# Nanobody design against a bacterial DNA base-flipping protein

The nanobody covered a mostly helical surface of a bacterial DNA base-flipping protein, where aromatic and aliphatic side chains lay among charged ones. All structures and binding outcomes described here were computed, and none was measured.

Target sequence: MQIDPQTHTLFPRVYDIVRQVPAGKVTTYGDVAQLVGQGCDARIVGYAMAVCPEDVPWQRVINAQGKISLRGEHAEKQRLRLEAEGISFDSRGKIDLKRSRWAGPNGEFAPTQPSLFE

Starting nanobody: QVQLVESVGGLVQPGDSLRLSCAASGPGVNDHLMAWFRQVPGKEREFVSHILPFGIAGYADSVEGRFTISRDSAKRTVYLQMNTLAPEDTAAYYCAATPPYGPFSKIASFYDSWGQGTLVTVSS

Folding the sequences together gives this model.
Amino acid sequence: MQIDPQTHTLFPRVYDIVRQVPAGKVTTYGDVAQLVGQGCDARIVGYAMAVCPEDVPWQRVINAQGKISLRGEHAEKQRLRLEAEGISFDSRGKIDLKRSRWAGPNGEFAPTQPSLFE
Amino acid sequence: QVQLVESVGGLVQPGDSLRLSCAASGPGVNDHLMAWFRQVPGKEREFVSHILPFGIAGYADSVEGRFTISRDSAKRTVYLQMNTLAPEDTAAYYCAATPPYGPFSKIASFYDSWGQGTLVTVSS
Repeated sequence: MQIDPQTHTLFPRVYDIVRQVPAGKVTTYGDVAQLVGQGCDARIVGYAMAVCPEDVPWQRVINAQGKISLRGEHAEKQRLRLEAEGISFDSRGKIDLKRSRWAGPNGEFAPTQPSLFE
Repeated sequence: QVQLVESVGGLVQPGDSLRLSCAASGPGVNDHLMAWFRQVPGKEREFVSHILPFGIAGYADSVEGRFTISRDSAKRTVYLQMNTLAPEDTAAYYCAATPPYGPFSKIASFYDSWGQGTLVTVSS
């Protein structure tokens, strides 16, 4: 079986980015993919998380709907870790991304605020 | 509702090879993380190998170098080639599948879907 070398080389870049997400913030699979670039998408980030090293703060990566994608006991584990870091979930299991979304290392995902001169 | 069906296992001699297959069906299965686990009576299921959709594989230390996992997306089938079999490889082998969202690829409770299991016996 032939392995796609480009996909393999993206995983270290995914991990380097996720390690930068601070406690008390979350990111999404899509946001990480955008920061990686190079044809990375949310599916590839999900695959990287499935096999990530122990030091990667995997709990801080959620889906674009503001929800945990894991199921069952592992979803509860992720929820508890995020709650211990100060993340709140509403009654639908959603995180308020306006409050809790990591802005990225250079503010790439920060909310745009109107300029006083515009 | 992913469904998994393992091939028939077998009785082999030490040093022999055996190839297992796992036919998968259901929505999104080609995007799933696939794995093989094994279980000796009285013990918990033990991770053997996993494979991502585009062929990136991992192995337990006890089988690395002897076992090879592969997948064929067109046939929706995962294979486990087991070489240099020893009596300690005797177990029920299970195919498993799950969407890949966290670092639990080696943990049996992470996997949503399971085959019925197939017995591999390596005579001592």

Numbering runs sequentially along each chain, without an antibody scheme. Initially, the binder's CDR2 rested on target T7, H8, F11, Y47 and V51, while CDR3 reached across target Y29, W58, L70, H74 and their neighbours. Each candidate was made by mutating the template, meaning the best binder design so far.

## 1. CDR3 position 102

G to K at position 102 brought a large predicted loss. The glycine had only grazed target M49, A50 and L70, and the mutant could not be placed reliably. This position may lack room for a side chain or need glycine's backbone freedom.

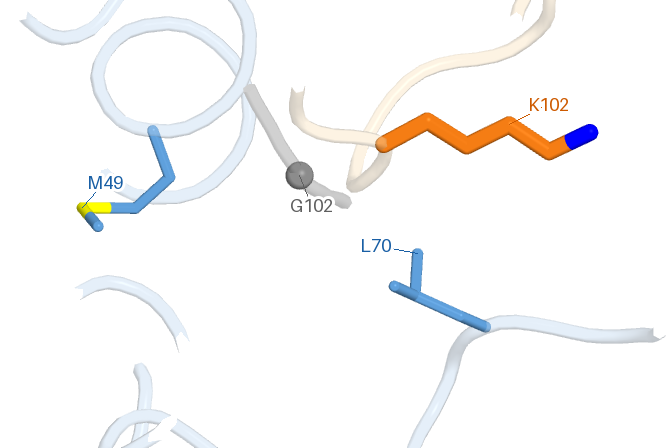
G to K at position 102, with the old side chain gray, the new one orange, and target M49 and L70 blue. In every panel, a dashed line is a polar contact in that particular model; a bond that most other predictions lack is treated as absent in the text.

## 2. Positions 54 and 100

With F to A at position 54 and P to M at position 100, predicted affinity fell. Alanine gave up the ring's packing against target T7, F11 and Y47, while methionine met target L70 and R71 instead of G46 and Y47. Binder Y101 also lost its backbone hydrogen bond to target Y29. Either mutation could have been responsible.

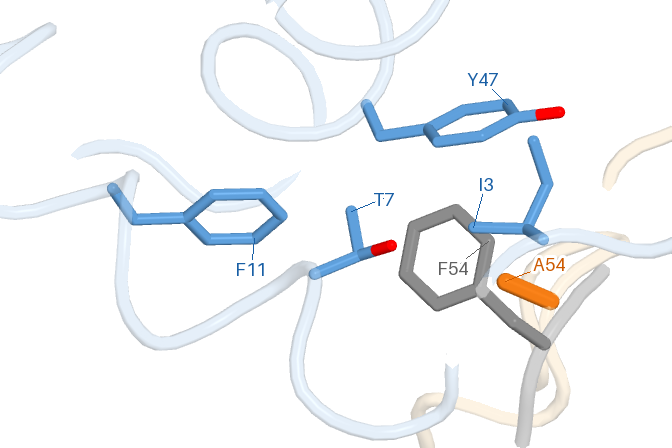
F to A at position 54, with target I3, T7, F11 and Y47.

## 3. CDR3 position 99

P to D at position 99 left predicted affinity about level, so the template stayed. Like proline, aspartate only brushed target R71, forming no salt bridge despite its opposite charge.

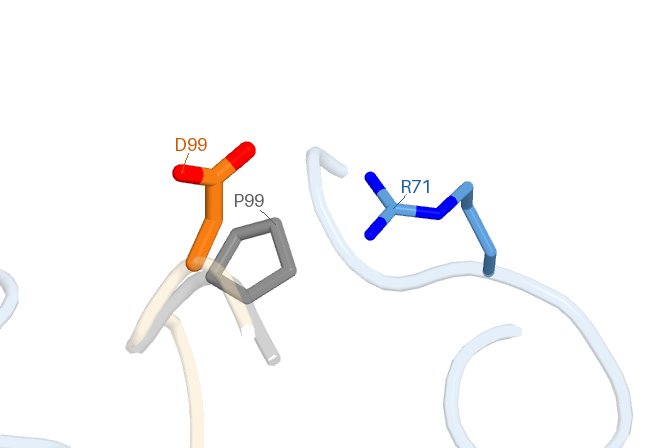
P to D at position 99, beside target R71.

## 4. CDR2 position 55

G to A at position 55 made little predicted difference and was not kept. A faint contact with target I3 disappeared, as did binder S105's hydrogen bond to the target A50 backbone, suggesting that neither was essential.

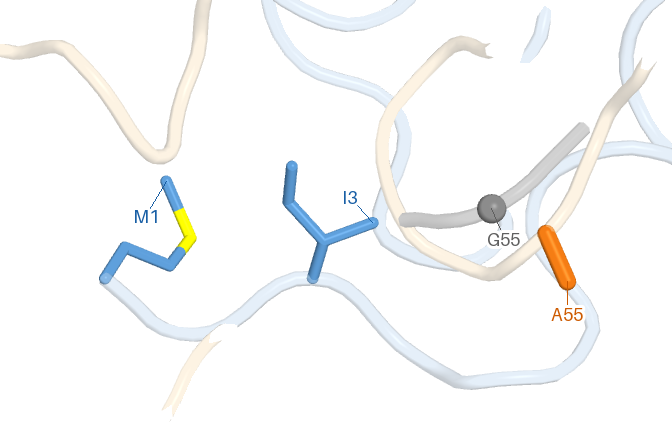
G to A at position 55, with target M1 and I3.

## 5. CDR3 position 104

F to M at position 104 made the candidate far less likely to bind, by the model. Phenylalanine had nestled among target W58, L70, H74 and K77, whereas methionine yielded no dependable binding arrangement. A flexible chain probably could not replace the broad, rigid ring.

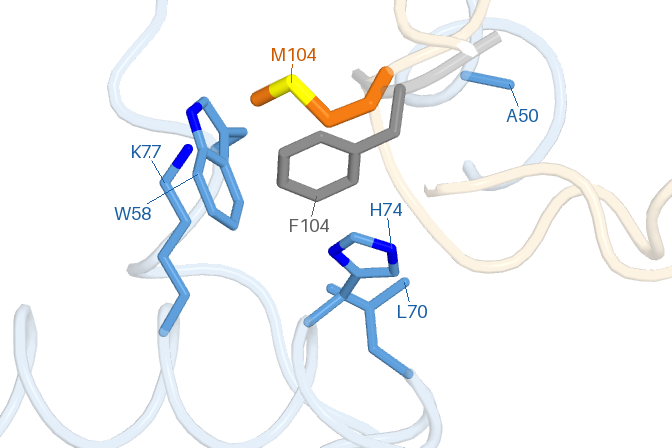
F to M at position 104, among target A50, W58, L70, H74 and K77.

## 6. Positions 54 and 101

F to V at position 54 and Y to W at position 101 produced a predicted gain, and both entered the template. Valine retained target T7 and Y47 but released F11. Tryptophan kept the backbone hydrogen bond to target Y29 and the packing against Y29, S69 and L70, and added G46. Its larger ring may have covered the surface that glycine leaves open, although neither mutation was tested alone.

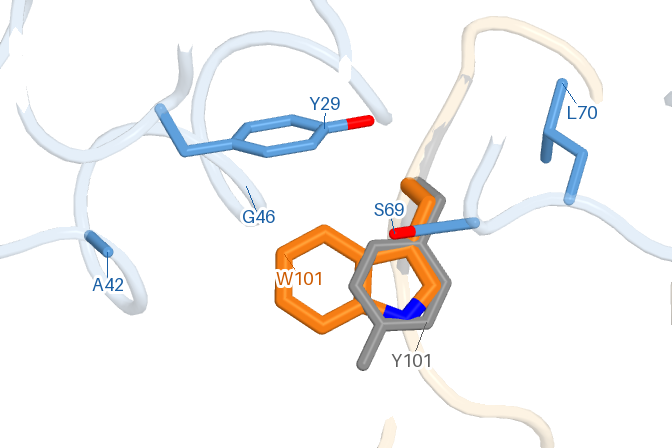
Y to W at position 101, with target Y29, G46, S69 and L70.

## 7. CDR3 position 107

After I to E at position 107, predicted affinity rose, and the mutation was carried forward. Isoleucine had simply leaned on target H74; glutamate hydrogen-bonded to it and formed a salt bridge with target K77. These interactions apparently outweighed the nearby negative charge of target E73 and the loss of hydrogen bonds to H74 from binder S109 and the F110 backbone.

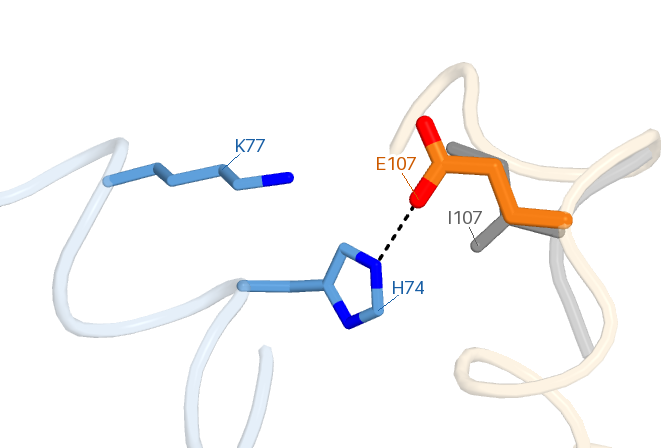
I to E at position 107, beside target H74 and K77.

## 8. CDR3 position 110

F to R at position 110 made binding more likely, by the model, and this candidate became the template. Arginine lay against target L70 and H74 as phenylalanine had, something its long hydrocarbon stem allows. Elsewhere, binder W101 and F104 lost target L70, and binder P103 lost target C52. The contacts did not explain the improvement.

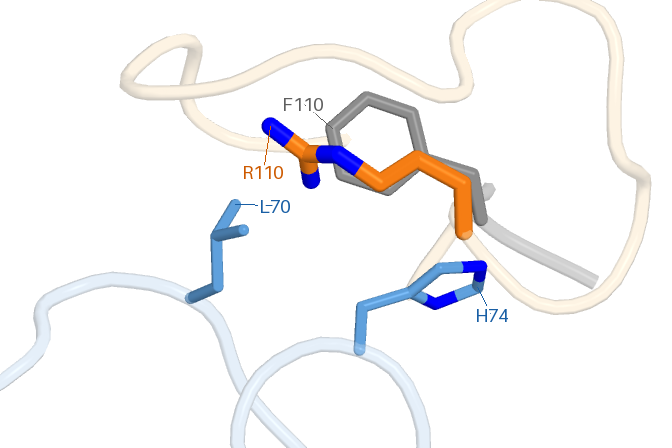
F to R at position 110, against target L70 and H74.

## 9. CDR1 position 31

D to Q at position 31 was roughly neutral in the prediction, so aspartate remained. Glutamine preserved the hydrogen bond to target Y47 but lost the salt bridge with target R43, which therefore seemed to contribute little.

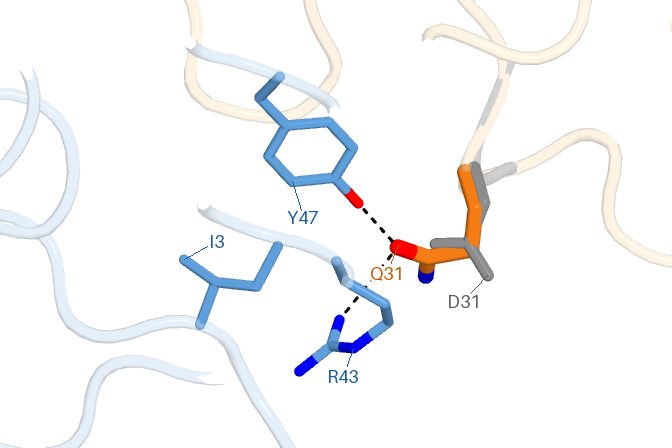
D to Q at position 31, with target I3, R43 and Y47.

## 10. Positions 54 and 101

Pairing V to D at position 54 with W to Y at position 101 gave a predicted loss. Aspartate traded packing against target Y47 for a hydrogen bond to the target H8 backbone. Tyrosine no longer covered target G46, and binder I56 parted from target F11. Reduced nonpolar contact was a plausible cause, though it could not be assigned to one mutation.

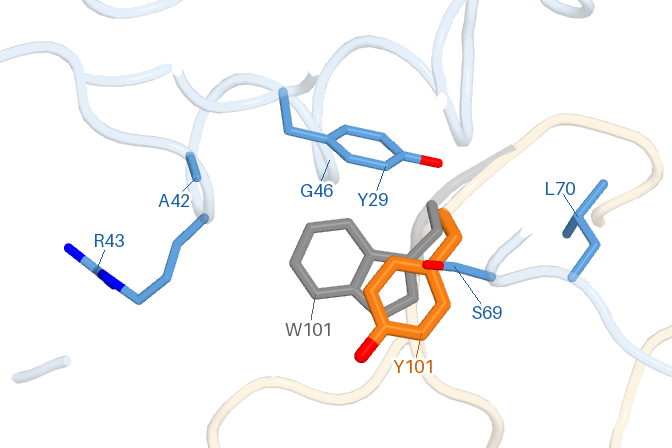
W to Y at position 101, with target Y29, G46 and S69.

## 11. Positions 33 and 55

With L to W at position 33 and G to P at position 55, predicted affinity fell sharply. Tryptophan pressed against target A50, which leucine had scarcely reached, and proline met target P5 and H8 where glycine had no stable partner. However, binder L52 lost target F11. Added bulk or a stiffened loop may have disturbed the fit.

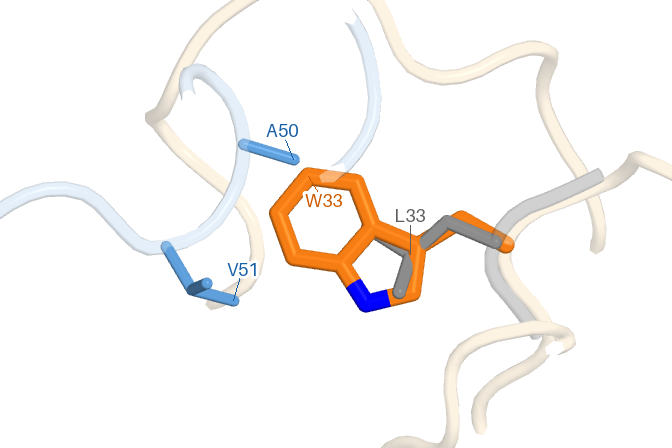
L to W at position 33, near target A50 and V51.

## 12. CDR1 position 33

L to Y at position 33, made alone, caused a large predicted loss. Tyrosine replaced leucine's marginal contact with both packing against target A50 and a hydrogen bond to its backbone. Together with the previous candidate, this suggested that a large aromatic crowded the site despite adding contacts.

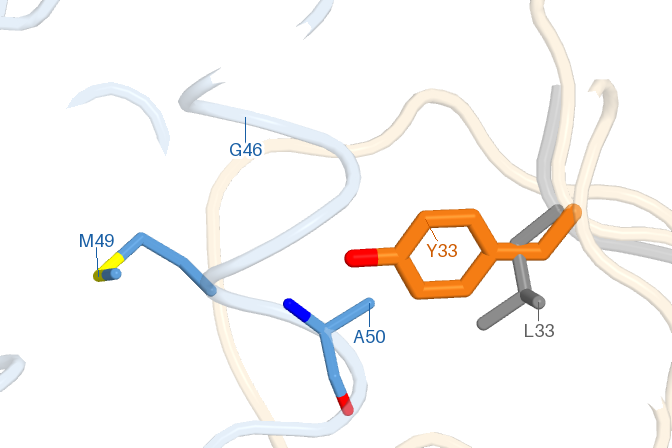
L to Y at position 33, with target G46, M49 and A50.

## 13. CDR2 positions 52 and 54

L to F at position 52 and V to F at position 54 left the candidate much less likely to bind, by the model. Binder F52 sat on target A50 and V51, abandoning leucine's contacts with F11 and Y47, while binder F54 kept target Y47 but lost T7. The hydrogen bond from binder D31 to target Y47 and the salt bridge from binder E107 to target K77 also broke. Because the starting design had accommodated F54, position 52 was the likelier, though unproven, cause.

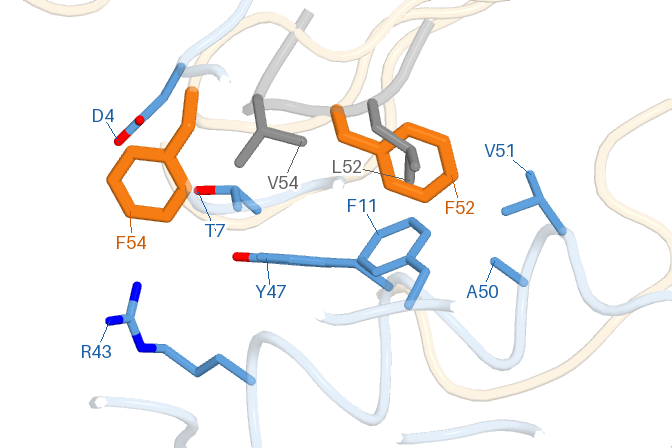
L to F at position 52 and V to F at position 54, with target T7, F11, Y47, A50 and V51.

## 14. CDR3 position 107

E to P at position 107 lowered predicted affinity. Proline made no lasting target contact, forfeiting the hydrogen bond to H74 and the salt bridge with K77. Binder S109 regained its bond to target H74, but this apparently did not compensate.

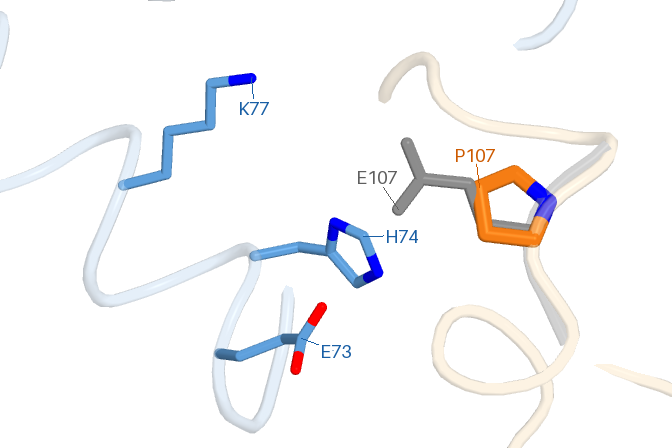
E to P at position 107, near target E73, H74 and K77.

## 15. CDR2 positions 52 and 54

Combining L to F at position 52 with V to E at position 54 led to a large predicted loss. Glutamate gained a salt bridge with target R43 but left T7. Binder F52 lost target F11 and V51, and binder I56 shifted from target H8 and F11 to T7. Phenylalanine at 52 may again have unseated CDR2, although it was never tested alone.

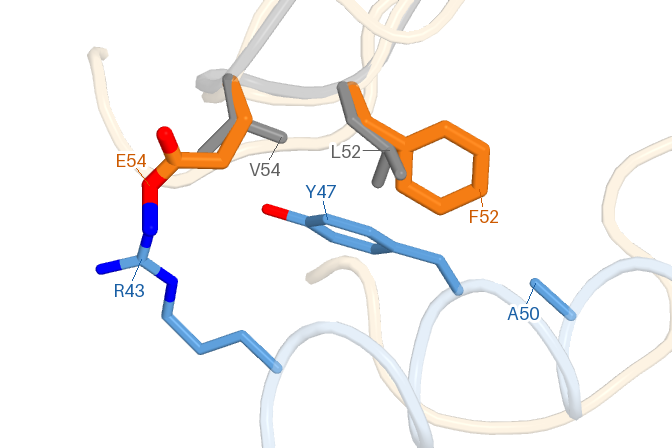
L to F at position 52 and V to E at position 54, with the old binder laid onto the new pose beside target R43, Y47 and A50.

## 16. Positions 53 and 100

After P to M at position 53 and P to N at position 100, predicted affinity fell steeply. Both prolines had rested against target Y47, and without them the model found no convincing placement. Their ring packing or backbone rigidity may have mattered, but their separate roles remained unresolved.

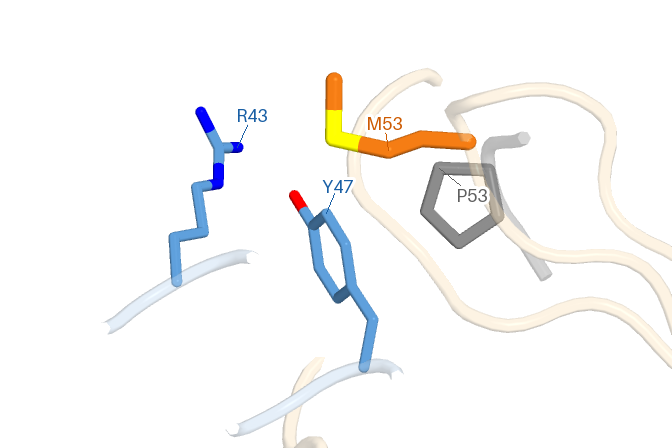
P to M at position 53, with target R43 and Y47.

## 17. CDR2 position 52

L to M at position 52 resulted in a predicted loss. Methionine held target Y47 and V51 but missed F11, as phenylalanine had. Leucine's branched shape seemed better suited to spanning this hydrophobic patch.

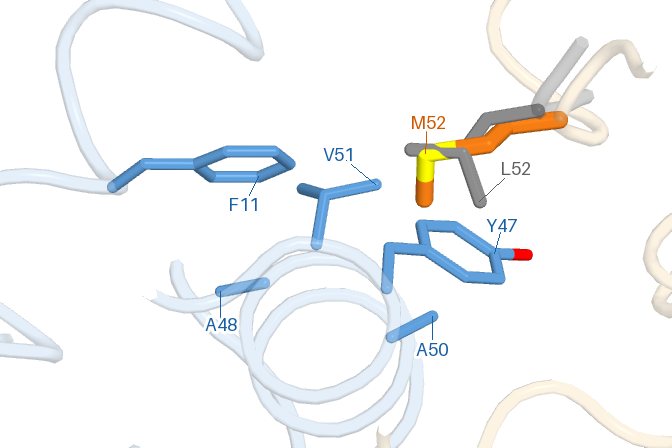
L to M at position 52, among target F11, Y47 and V51.

## 18. CDR2 position 55

G to I at position 55 left the candidate about as likely to bind, by the model, and was not adopted. Where glycine had no stable contact, isoleucine merely skimmed target Q2, I3 and D4, probably burying too little surface to matter.

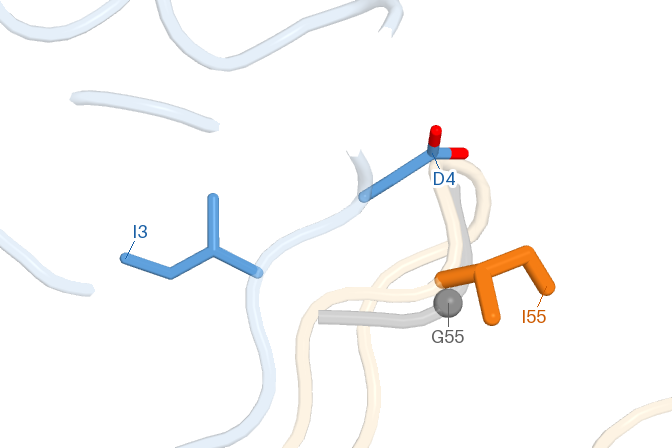
G to I at position 55, near target I3 and D4.

## The final template and the target's preferences

Candidate 8 was the best overall, with a large predicted gain over the start. It carried F to V at position 54, Y to W at position 101, I to E at position 107 and F to R at position 110.

Final nanobody: QVQLVESVGGLVQPGDSLRLSCAASGPGVNDHLMAWFRQVPGKEREFVSHILPVGIAGYADSVEGRFTISRDSAKRTVYLQMNTLAPEDTAAYYCAATPPWGPFSKEASRYDSWGQGTLVTVSS

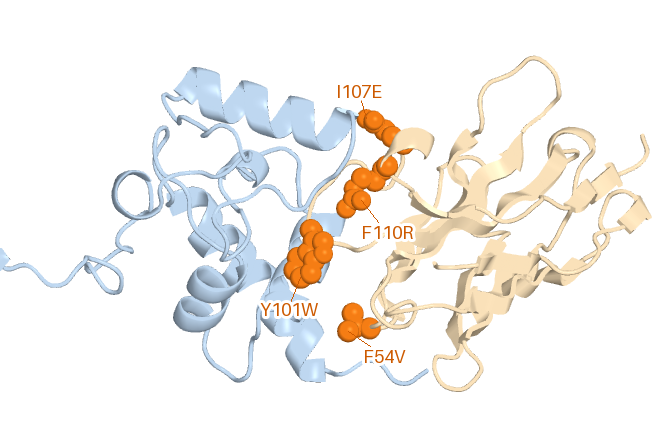
The whole final complex, with the target pale blue, the binder pale orange and side chains that differ from the start as orange spheres.

The predictions favored closely fitted nonpolar side chains: binder L52 across target F11, Y47 and V51, and the ring of binder F104 against target W58, H74 and K77. They also favored glycine at binder position 102. On evidence from paired mutations only, they preferred binder P53 and P100 against target Y47, and compact V54 together with broad W101, the latter covering target Y29, G46 and S69.

Around target H74 and K77, the model favored an acidic hydrogen-bond acceptor at binder position 107 and, for unclear reasons, arginine over phenylalanine at 110. The single mutations tried at binder positions 31, 55 and 99 offered no predicted benefit. The predictions argued against large aromatics at 33, phenylalanine or methionine at 52, lysine at 102, methionine at 104 and proline at 107.